The target is a nucleotidyltransferase family protein from an Actinomycetota bacterium.

Target sequence: MSRLSDQLLAIHAGLHNTAIPHAFGGAIALGYCTQEPRGTQDLDLNILLPSTGADKALAALPRSVEITERNRTQIANEGQTRCWWATTPIDLFFNTTDFHSTLLSEVRQVRFLGEDIPVLGCTQLAVFKVFFDRTKDWADLETMHAAQTVDLYRLRAVVSDALGADDPRLRRLDRLARTGRAY

Starting minibinder sequence: MTYKEALKAIREYIDEEFAVLFYFKEKDGSWEFLIEINDEDYVATVYPDKSMELEDFEGNYIFFK

Modelled complex:
């Protein structure tokens, strides 16, 4: 049975060898943006193509990744899906917004088991967390801020442009910047 | 087996200071720890009976129990 770390590297190799732009997100990317070890049982993968590129991207995944017609329908309709490699959930995200078009320029190459893999940049990951606005996302934002890996000025500008100057999440960001806490 | 129990088992076999980068719990109850020792990455696998394996990033086993 392949370990999650082996599954990650195989997925990366398949996409890299076929020139599919991608970046790992979620706990993997977060681990390079904080000073705390991260546990995960799933993989979050950004395919940096519009949903119309799904067939090409899905064909590049290892055969052990099970892709169903429901997965393809969800990508077409929502730009995202959950698929499975054995018991490992893999969340795929395609470009669906103007914000997504900026991700490629901020992808980081990081060392993972002797390989360079692409992960979301820390400020880009932070934008997604502000958009999701869950308690755990703000806890992660606090940890990233404490590690000084997020450009809060740029983060605020992106959020303001996307959500409007009156969105309450901007006040939470201002509080986080002033106090280190976002509650 | 809990995260703390698995980590303790690793520390009983590894004298060097190490950083845990990532950890994954497998369905069979084993744990995979990606650890860093002196700027090099290793995979420590801890089994439910508290035995463990250590591999370097090239997949070479570095055994002890």

All structures and effects on binding described here were computed rather than measured, and reflect how a structure prediction model judged each interface.

Round 1 introduced Leu34Ile in the binder's second strand. The starting design could not be placed reliably on the target, so Leu34 had no contacts to describe. The mutation was predicted to strengthen binding, and the variant became the incumbent, the design on which further mutations were made. Ile34 rested against target Leu113. Isoleucine branches close to the backbone and favors strands, so it may have steadied the sheet while presenting a hydrophobic surface to that leucine.

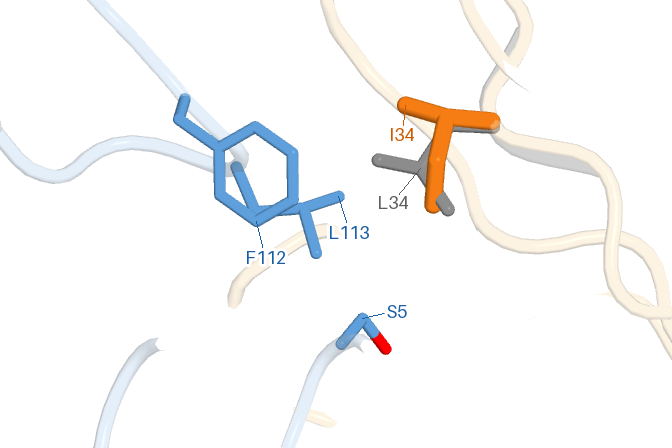
Leu34Ile, with the old side chain in gray, the new one in orange, and target Ser5, Phe112 and Leu113 in blue. The close-ups each come from a single predicted structure, whose polar contacts are dashed; the discussion ignores those that don't recur across predictions.

Round 2 tried Leu21Asp + Tyr23Thr + Glu55Trp. In the binder's first strand, Leu21 made a backbone-to-backbone hydrogen bond with target Arg38, while Tyr23 made such bonds with target Arg38 and Thr40 and lay against Pro37, Arg38 and Gly39. Glu55, in the fourth strand, formed a salt bridge with target Arg3. The modelled interface deteriorated sharply, and the incumbent stayed. No dependable binding arrangement remained. Losing both an aromatic ring and a charge pair could have contributed, but the three effects could not be separated.

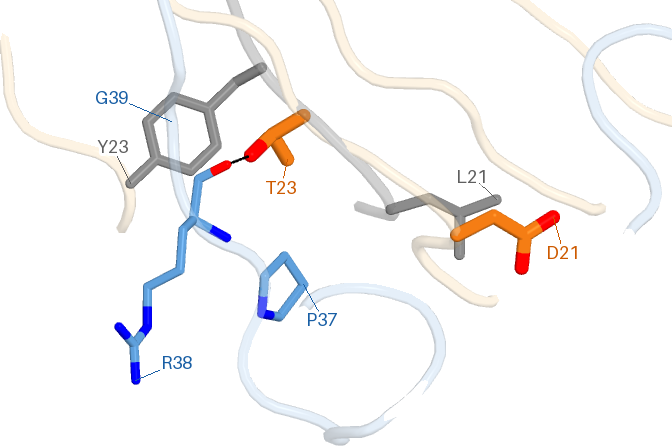
Tyr23Thr and Leu21Asp beside target Pro37, Arg38 and Gly39.

Round 3 tested Leu21Asn alone, at a residue that engaged target Arg38 through its backbone. Predicted binding was essentially unchanged, and leucine was retained. Asn21 made the same hydrogen bond, and binder Ile34 picked up contact with target Phe112. The swap was probably tolerated because a bond between backbones needs no particular side chain, provided the strand keeps its shape.

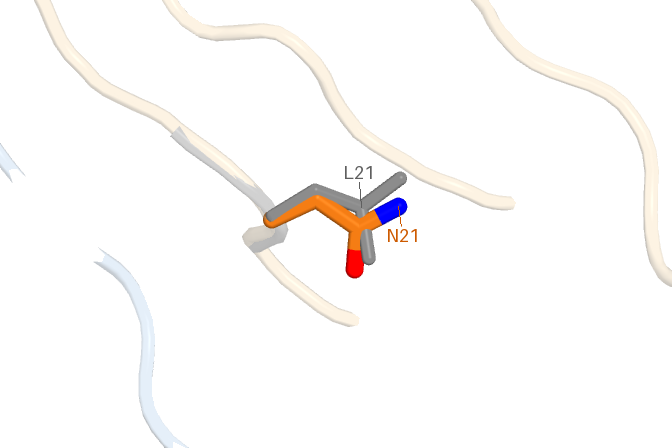
Leu21Asn, with no target residue near enough to be drawn.

Round 4 made Phe22Met in the first strand. The phenylalanine touched target Ile28, Gly31 and Tyr32, all helical residues, along with Arg38 and Phe112. The mutation was predicted to weaken binding severely and was discarded. With methionine, the binder had no well-defined position on the target. Both residues are hydrophobic, so the site likely depended on the broad, rigid ring, which a flexible chain would imitate poorly.

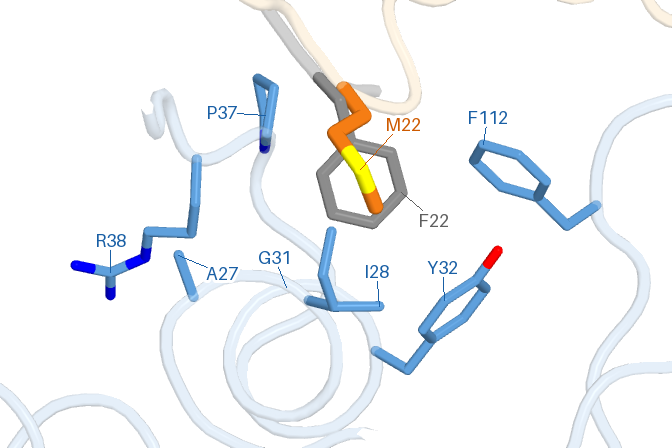
Phe22Met among target residues including Ile28, Gly31, Tyr32, Arg38 and Phe112.

Round 5 combined Glu32Asp + Asp41Gln. Glu32, in the second strand, packed against target Arg3 and formed a salt bridge with it, and also hydrogen bonded to target Ser5 and the Leu4 backbone. Asp41, in the third strand, touched target Leu113 and bonded to its backbone. The modelled interface improved, and both mutations were carried forward. Asp32 kept only the packing against Arg3, but binder Gln41 added a bond to the backbone of target Arg111, and binder Ile34 gained contact with target Phe112. Glutamine's longer reach and ability to donate hydrogen bonds may have outweighed the losses, although neither mutation was tested alone.

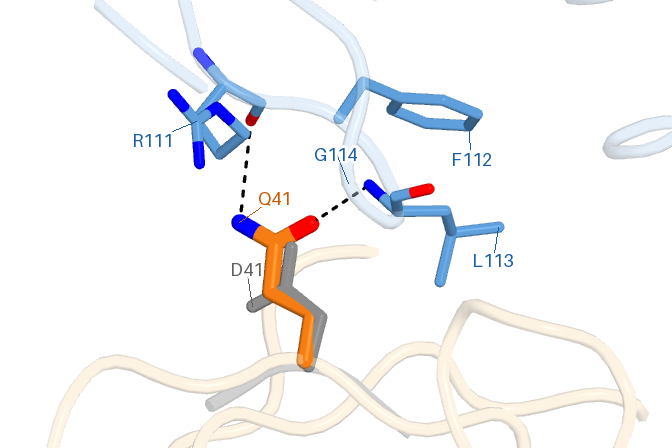
Asp41Gln next to target Arg111, Phe112, Leu113 and Gly114.

In round 6 the mutations were Val20Pro + Glu55His. Val20, in the first strand, sat against target Pro37, and Glu55 paired with target Arg3. Binding was predicted to weaken, so neither was kept. Pro20 still touched Pro37, but His55 found no lasting partner. Binder Asp32 took up a salt bridge with Arg3, while binder Gln41 and Val43 lost their packing against target Leu113 and Arg3, respectively. Proline may have distorted the strand, or histidine may have sat poorly near the arginine.

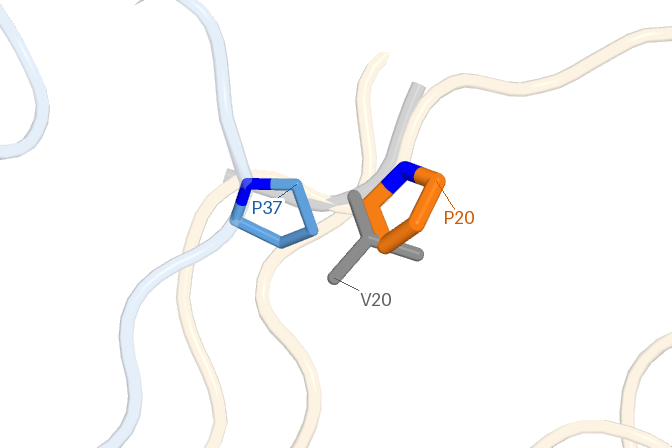
Val20Pro shown with target Pro37.

Round 7 examined Tyr23Trp + Gln41Asp. Tyr23 lay along target Pro37 to Thr40, and binder Gln41 bonded to the backbone at target Arg111 and Leu113. The pair was predicted to weaken binding greatly, leaving the incumbent in place. Trp23 held its backbone bonds but lost Pro37, and Asp41 no longer reached Arg111, although binder Phe24 gained contact with target Ser5. A ring too bulky for its site and the loss of a hydrogen bond donor were both plausible causes.

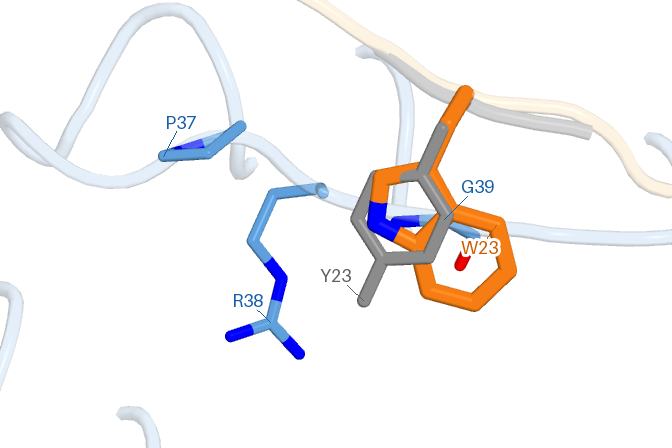
Tyr23Trp alongside target Pro37, Arg38 and Gly39.

Round 8 made Phe57Ser in a binder loop, where the ring touched target Leu113 and Gly114. The modelled interface improved, and Ser57 joined the incumbent. Serine contacted only Leu113, so the contacts did not explain the gain. A small polar residue may simply have suited the loop better than a bulky ring.

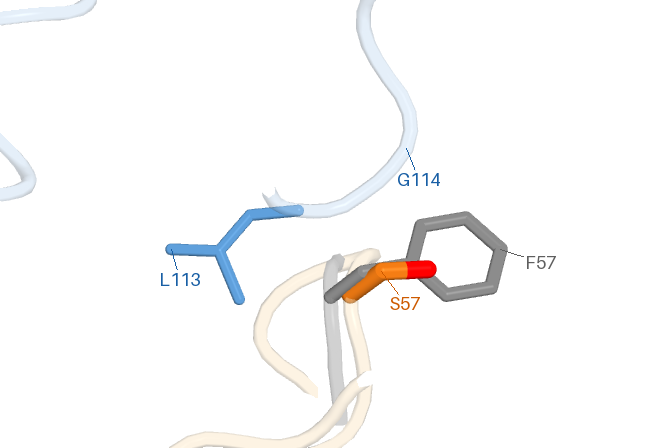
Phe57Ser near target Leu113 and Gly114.

Round 9 brought in Lys25Phe + Lys27Ser. The backbone of Lys25, in the first strand, hydrogen bonded to the target's Gln41, and Lys27, in the following loop, leaned on target Thr87. Together the mutations were predicted to strengthen binding, and both were adopted. Phe25 packed against target Gln41 in place of the hydrogen bond, while Ser27 kept the contact with Thr87 and added a hydrogen bond to it. Either could have helped, as could removing two positive charges near an arginine-bearing surface.

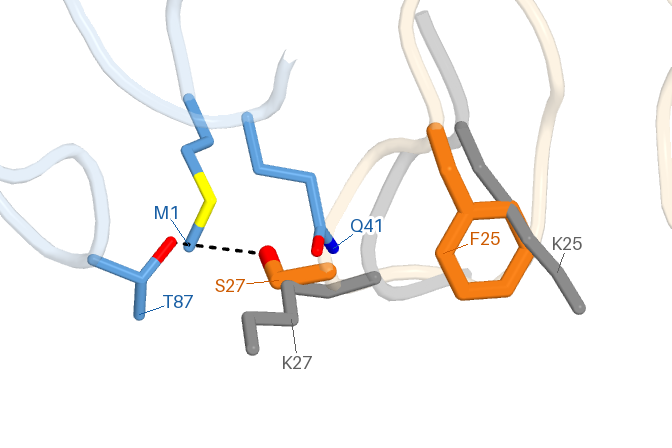
Lys25Phe and Lys27Ser with target Met1, Gln41 and Thr87.

Round 10 tested Leu21Gln + Tyr23Gln. Both original residues paired with the backbone of target Arg38, and Tyr23 also bonded to Thr40 and covered Pro37 through Gly39. The modelled interface deteriorated, and the variant was dropped. The Arg38 bonds survived, but Gln23 lost the packing and the Thr40 bond. Binder Phe25 also came away from target Gln41, and binder Val43 from target Arg3. Since position 21 had tolerated an amide in round 3, the missing tyrosine was the likelier cause.

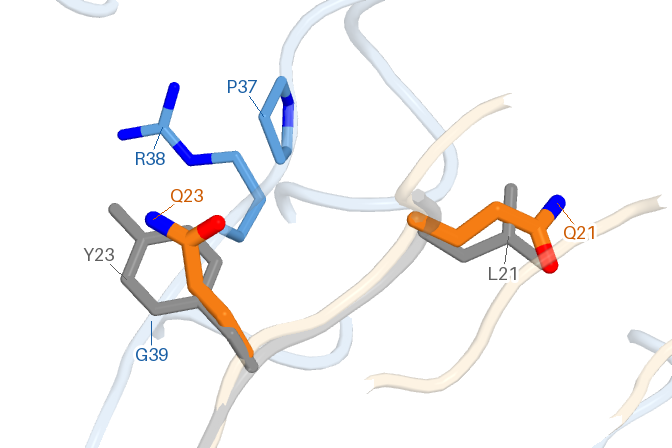
Tyr23Gln and Leu21Gln next to target Pro37, Arg38 and Gly39.

Round 11 paired Leu21Lys + Glu26Gln, both in the first strand. Leu21 supplied its backbone bond to target Arg38, while Glu26 lay against target Arg3 and hydrogen bonded to the Leu4 backbone. This combination was predicted to weaken binding and was set aside. Lys21 kept its bond and reached target Tyr32, but Gln26 lost the Leu4 bond, and binder Gln41 lost its bond to target Arg111. Those losses may have been responsible, and both mutations also shifted the binder's charge in the positive direction, a possible liability near the target's arginines.

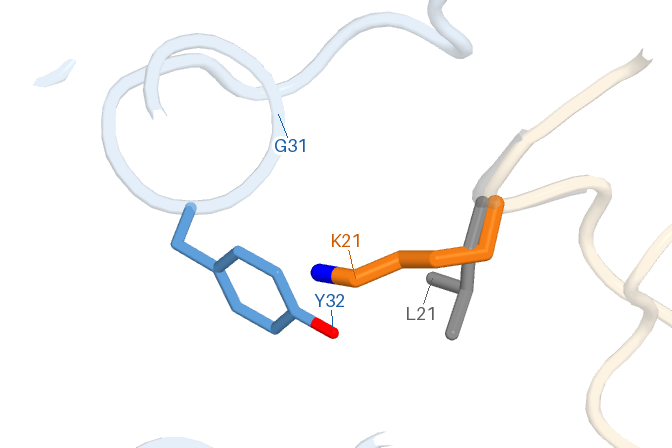
Leu21Lys beside target Gly31 and Tyr32.

Round 12 changed a single residue, Tyr23Glu, replacing the ring that lay over target Pro37, Arg38 and Gly39. The modelled interface deteriorated, and tyrosine stayed. Glu23 preserved the backbone bonds to target Arg38 and Thr40 but packed only against Pro37, and it formed no salt bridge with the arginine. This suggested that tyrosine's flat surface contributed something beyond strand pairing.

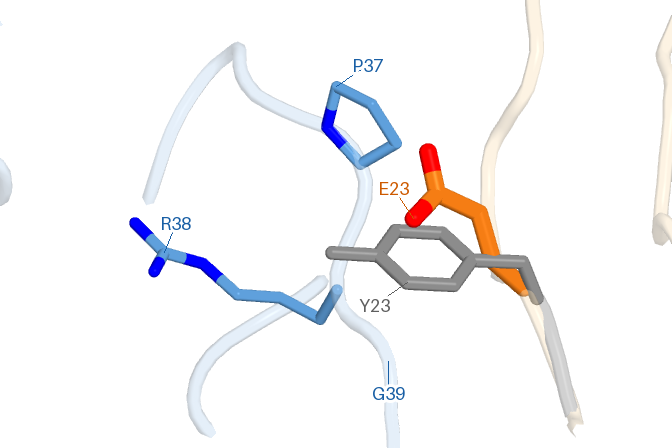
Tyr23Glu shown with target Pro37, Arg38 and Gly39.

Round 13 applied Ala9Val + Phe22His + Ser57Tyr. Ala9, in the binder's helix, had no persistent target contact, Phe22 occupied the site around target Ile28, Tyr32 and Phe112, and Ser57 touched target Leu113. Binding was predicted to weaken drastically, and the incumbent stood. Val9 stayed out of contact, and Tyr57 reached target Gly114. His22 hydrogen bonded to Tyr32 but lost target Gly31 and Arg38. Binder Leu21 and Tyr23 both lost their backbone bonds to Arg38, although Tyr23 gained a bond to the backbone of target Gly39. The smaller, polar ring at position 22 may have unseated the strand, and renewed bulk at 57 may have added to the cost.

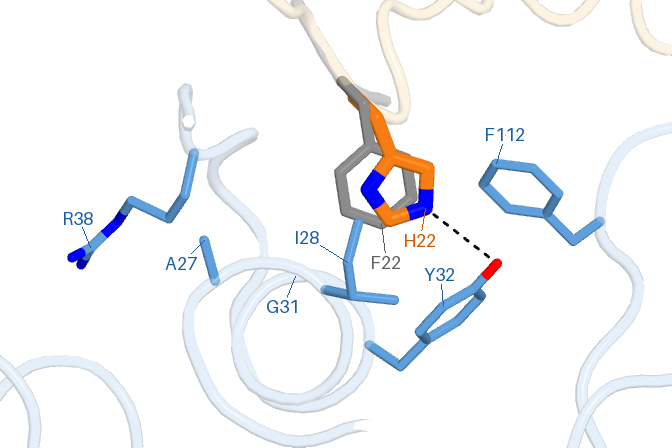
Phe22His amid target residues including Ile28, Gly31, Tyr32, Arg38 and Phe112.

Round 14 tried Tyr23Leu + Ile34Ser + Tyr42Trp. Tyr23 ran along target Pro37 to Thr40, Ile34 pressed on target Leu113, and Tyr42, in the third strand, only grazed that leucine. The modelled interface deteriorated badly, and all three were rejected. The binder could no longer be positioned with confidence. Disturbing two packing sites at once was a plausible reason, though the larger Trp42 could also have interfered.

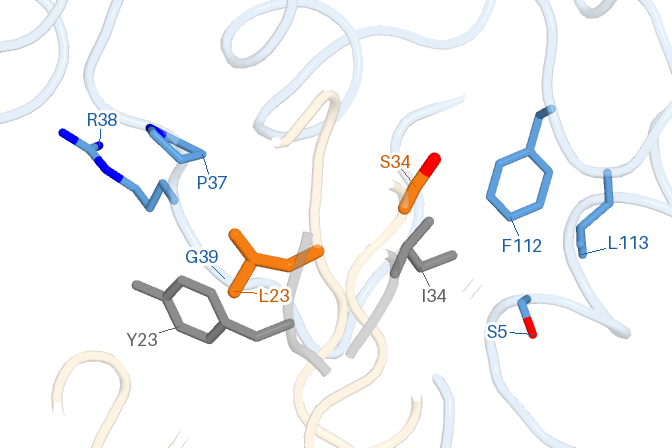
Tyr23Leu and Ile34Ser with target Ser5, Pro37, Arg38, Gly39, Phe112 and Leu113.

Round 15 made Met52Leu at a fourth-strand position with no regular partner on the target. Predicted binding stayed about level, and methionine remained. Leu52 likewise made no lasting contact, although binder Val43 lost touch with target Arg3. Exchanging similar hydrophobic residues outside the interface probably changed little that mattered.

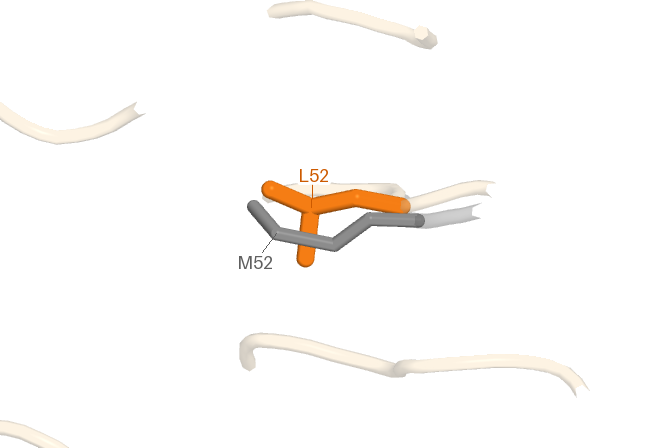
Met52Leu, with no target residue close enough to show.

Round 16 tested Glu55Leu, removing the acid that formed a salt bridge with target Arg3. The modelled interface was about as good as before, and the incumbent kept Glu55. Leu55 only brushed Arg3 and binder Val43 lost contact with it, but binder Asp32 and Glu53 both formed salt bridges to that arginine. Neighboring acids appeared able to stand in for the missing one.

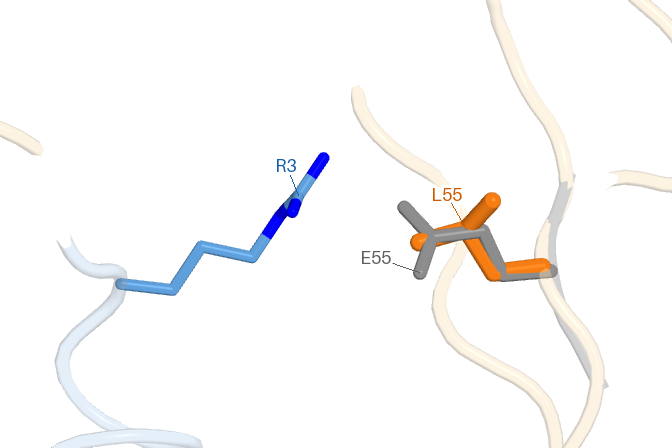
Glu55Leu next to target Arg3.

Round 17 combined Glu17Pro + Phe33Leu + Tyr61Leu. Glu17 and Tyr61 lay in binder loops and Phe33 in the second strand, and none consistently touched the target. The set was predicted to strengthen binding and was adopted. The new residues made no stable target contacts either, while binder Ser27 lost its packing against target Thr87, and binder Asp32 and Val43 lost theirs against target Arg3. The contacts did not account for the gain, which may have arisen within the binder's own fold.

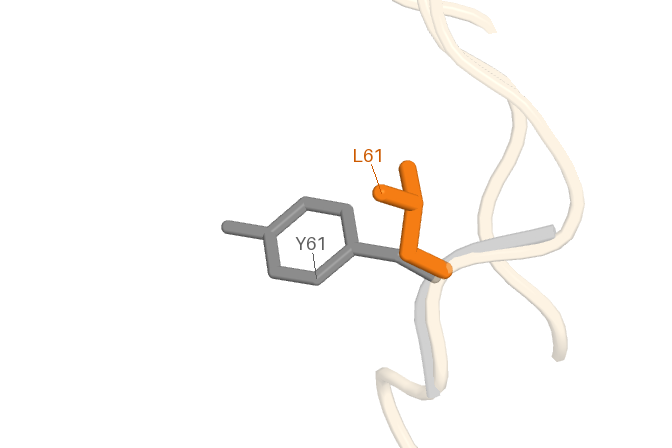
Tyr61Leu, with no target residue within drawing range.

That variant was the best design overall, with a confidently modelled interface and predicted binding far stronger than at the start. It carried Glu17Pro + Lys25Phe + Lys27Ser + Glu32Asp + Phe33Leu + Leu34Ile + Asp41Gln + Phe57Ser + Tyr61Leu.

Final sequence: MTYKEALKAIREYIDEPFAVLFYFFESDGSWDLIIEINDEQYVATVYPDKSMELEDSEGNLIFFK

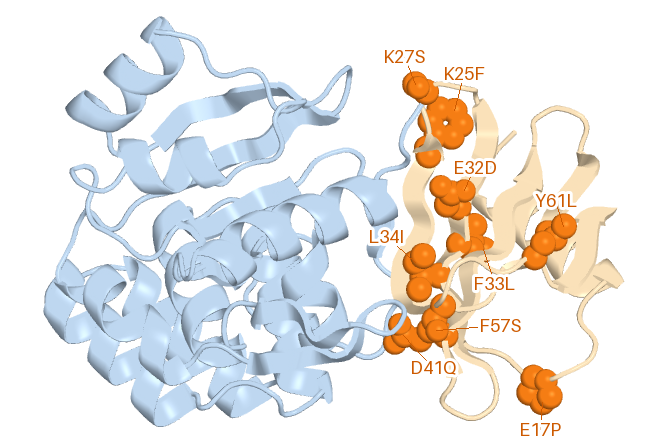
The whole final complex, with the target in pale blue, the binder in pale orange, and side chains that differ from the start as orange spheres.

Against this target, the predictions favored a binder strand spanning positions 20 to 26, paired through the backbone at 21 and 23 with target Arg38 and carrying a run of aromatic side chains. Phe22 filled the site around target Ile28, Gly31, Tyr32 and Phe112, and Tyr23 covered target Pro37 to Gly39, with single mutations supporting both choices. Phe24, never varied, packed against target Leu4, Ile28, Thr40 and Phe112, and Phe25 met target Gln41. At the ends of this stretch, Val20 touched target Pro37 and Glu26 bonded to the backbone of target Leu4. Position 21 accepted either leucine or asparagine.

Around target Leu113, the favored binder offered branched hydrophobic residues, Ile34 and Val43, and a small serine at 57. It also carried a glutamine at 41 that reached the target backbone at Arg111 and Leu113. Near target Arg3 it kept an acidic partner, though that did not have to be Glu55.

The predictions argued most clearly against a flexible chain in place of the ring at binder position 22 and against giving up tyrosine at 23. Histidine at 22 or 55, proline at 20, serine at 34, a return to aspartate at 41 and loss of the acid at 26 also appeared in designs predicted to bind less well, but only alongside other mutations, so the case against each was less certain.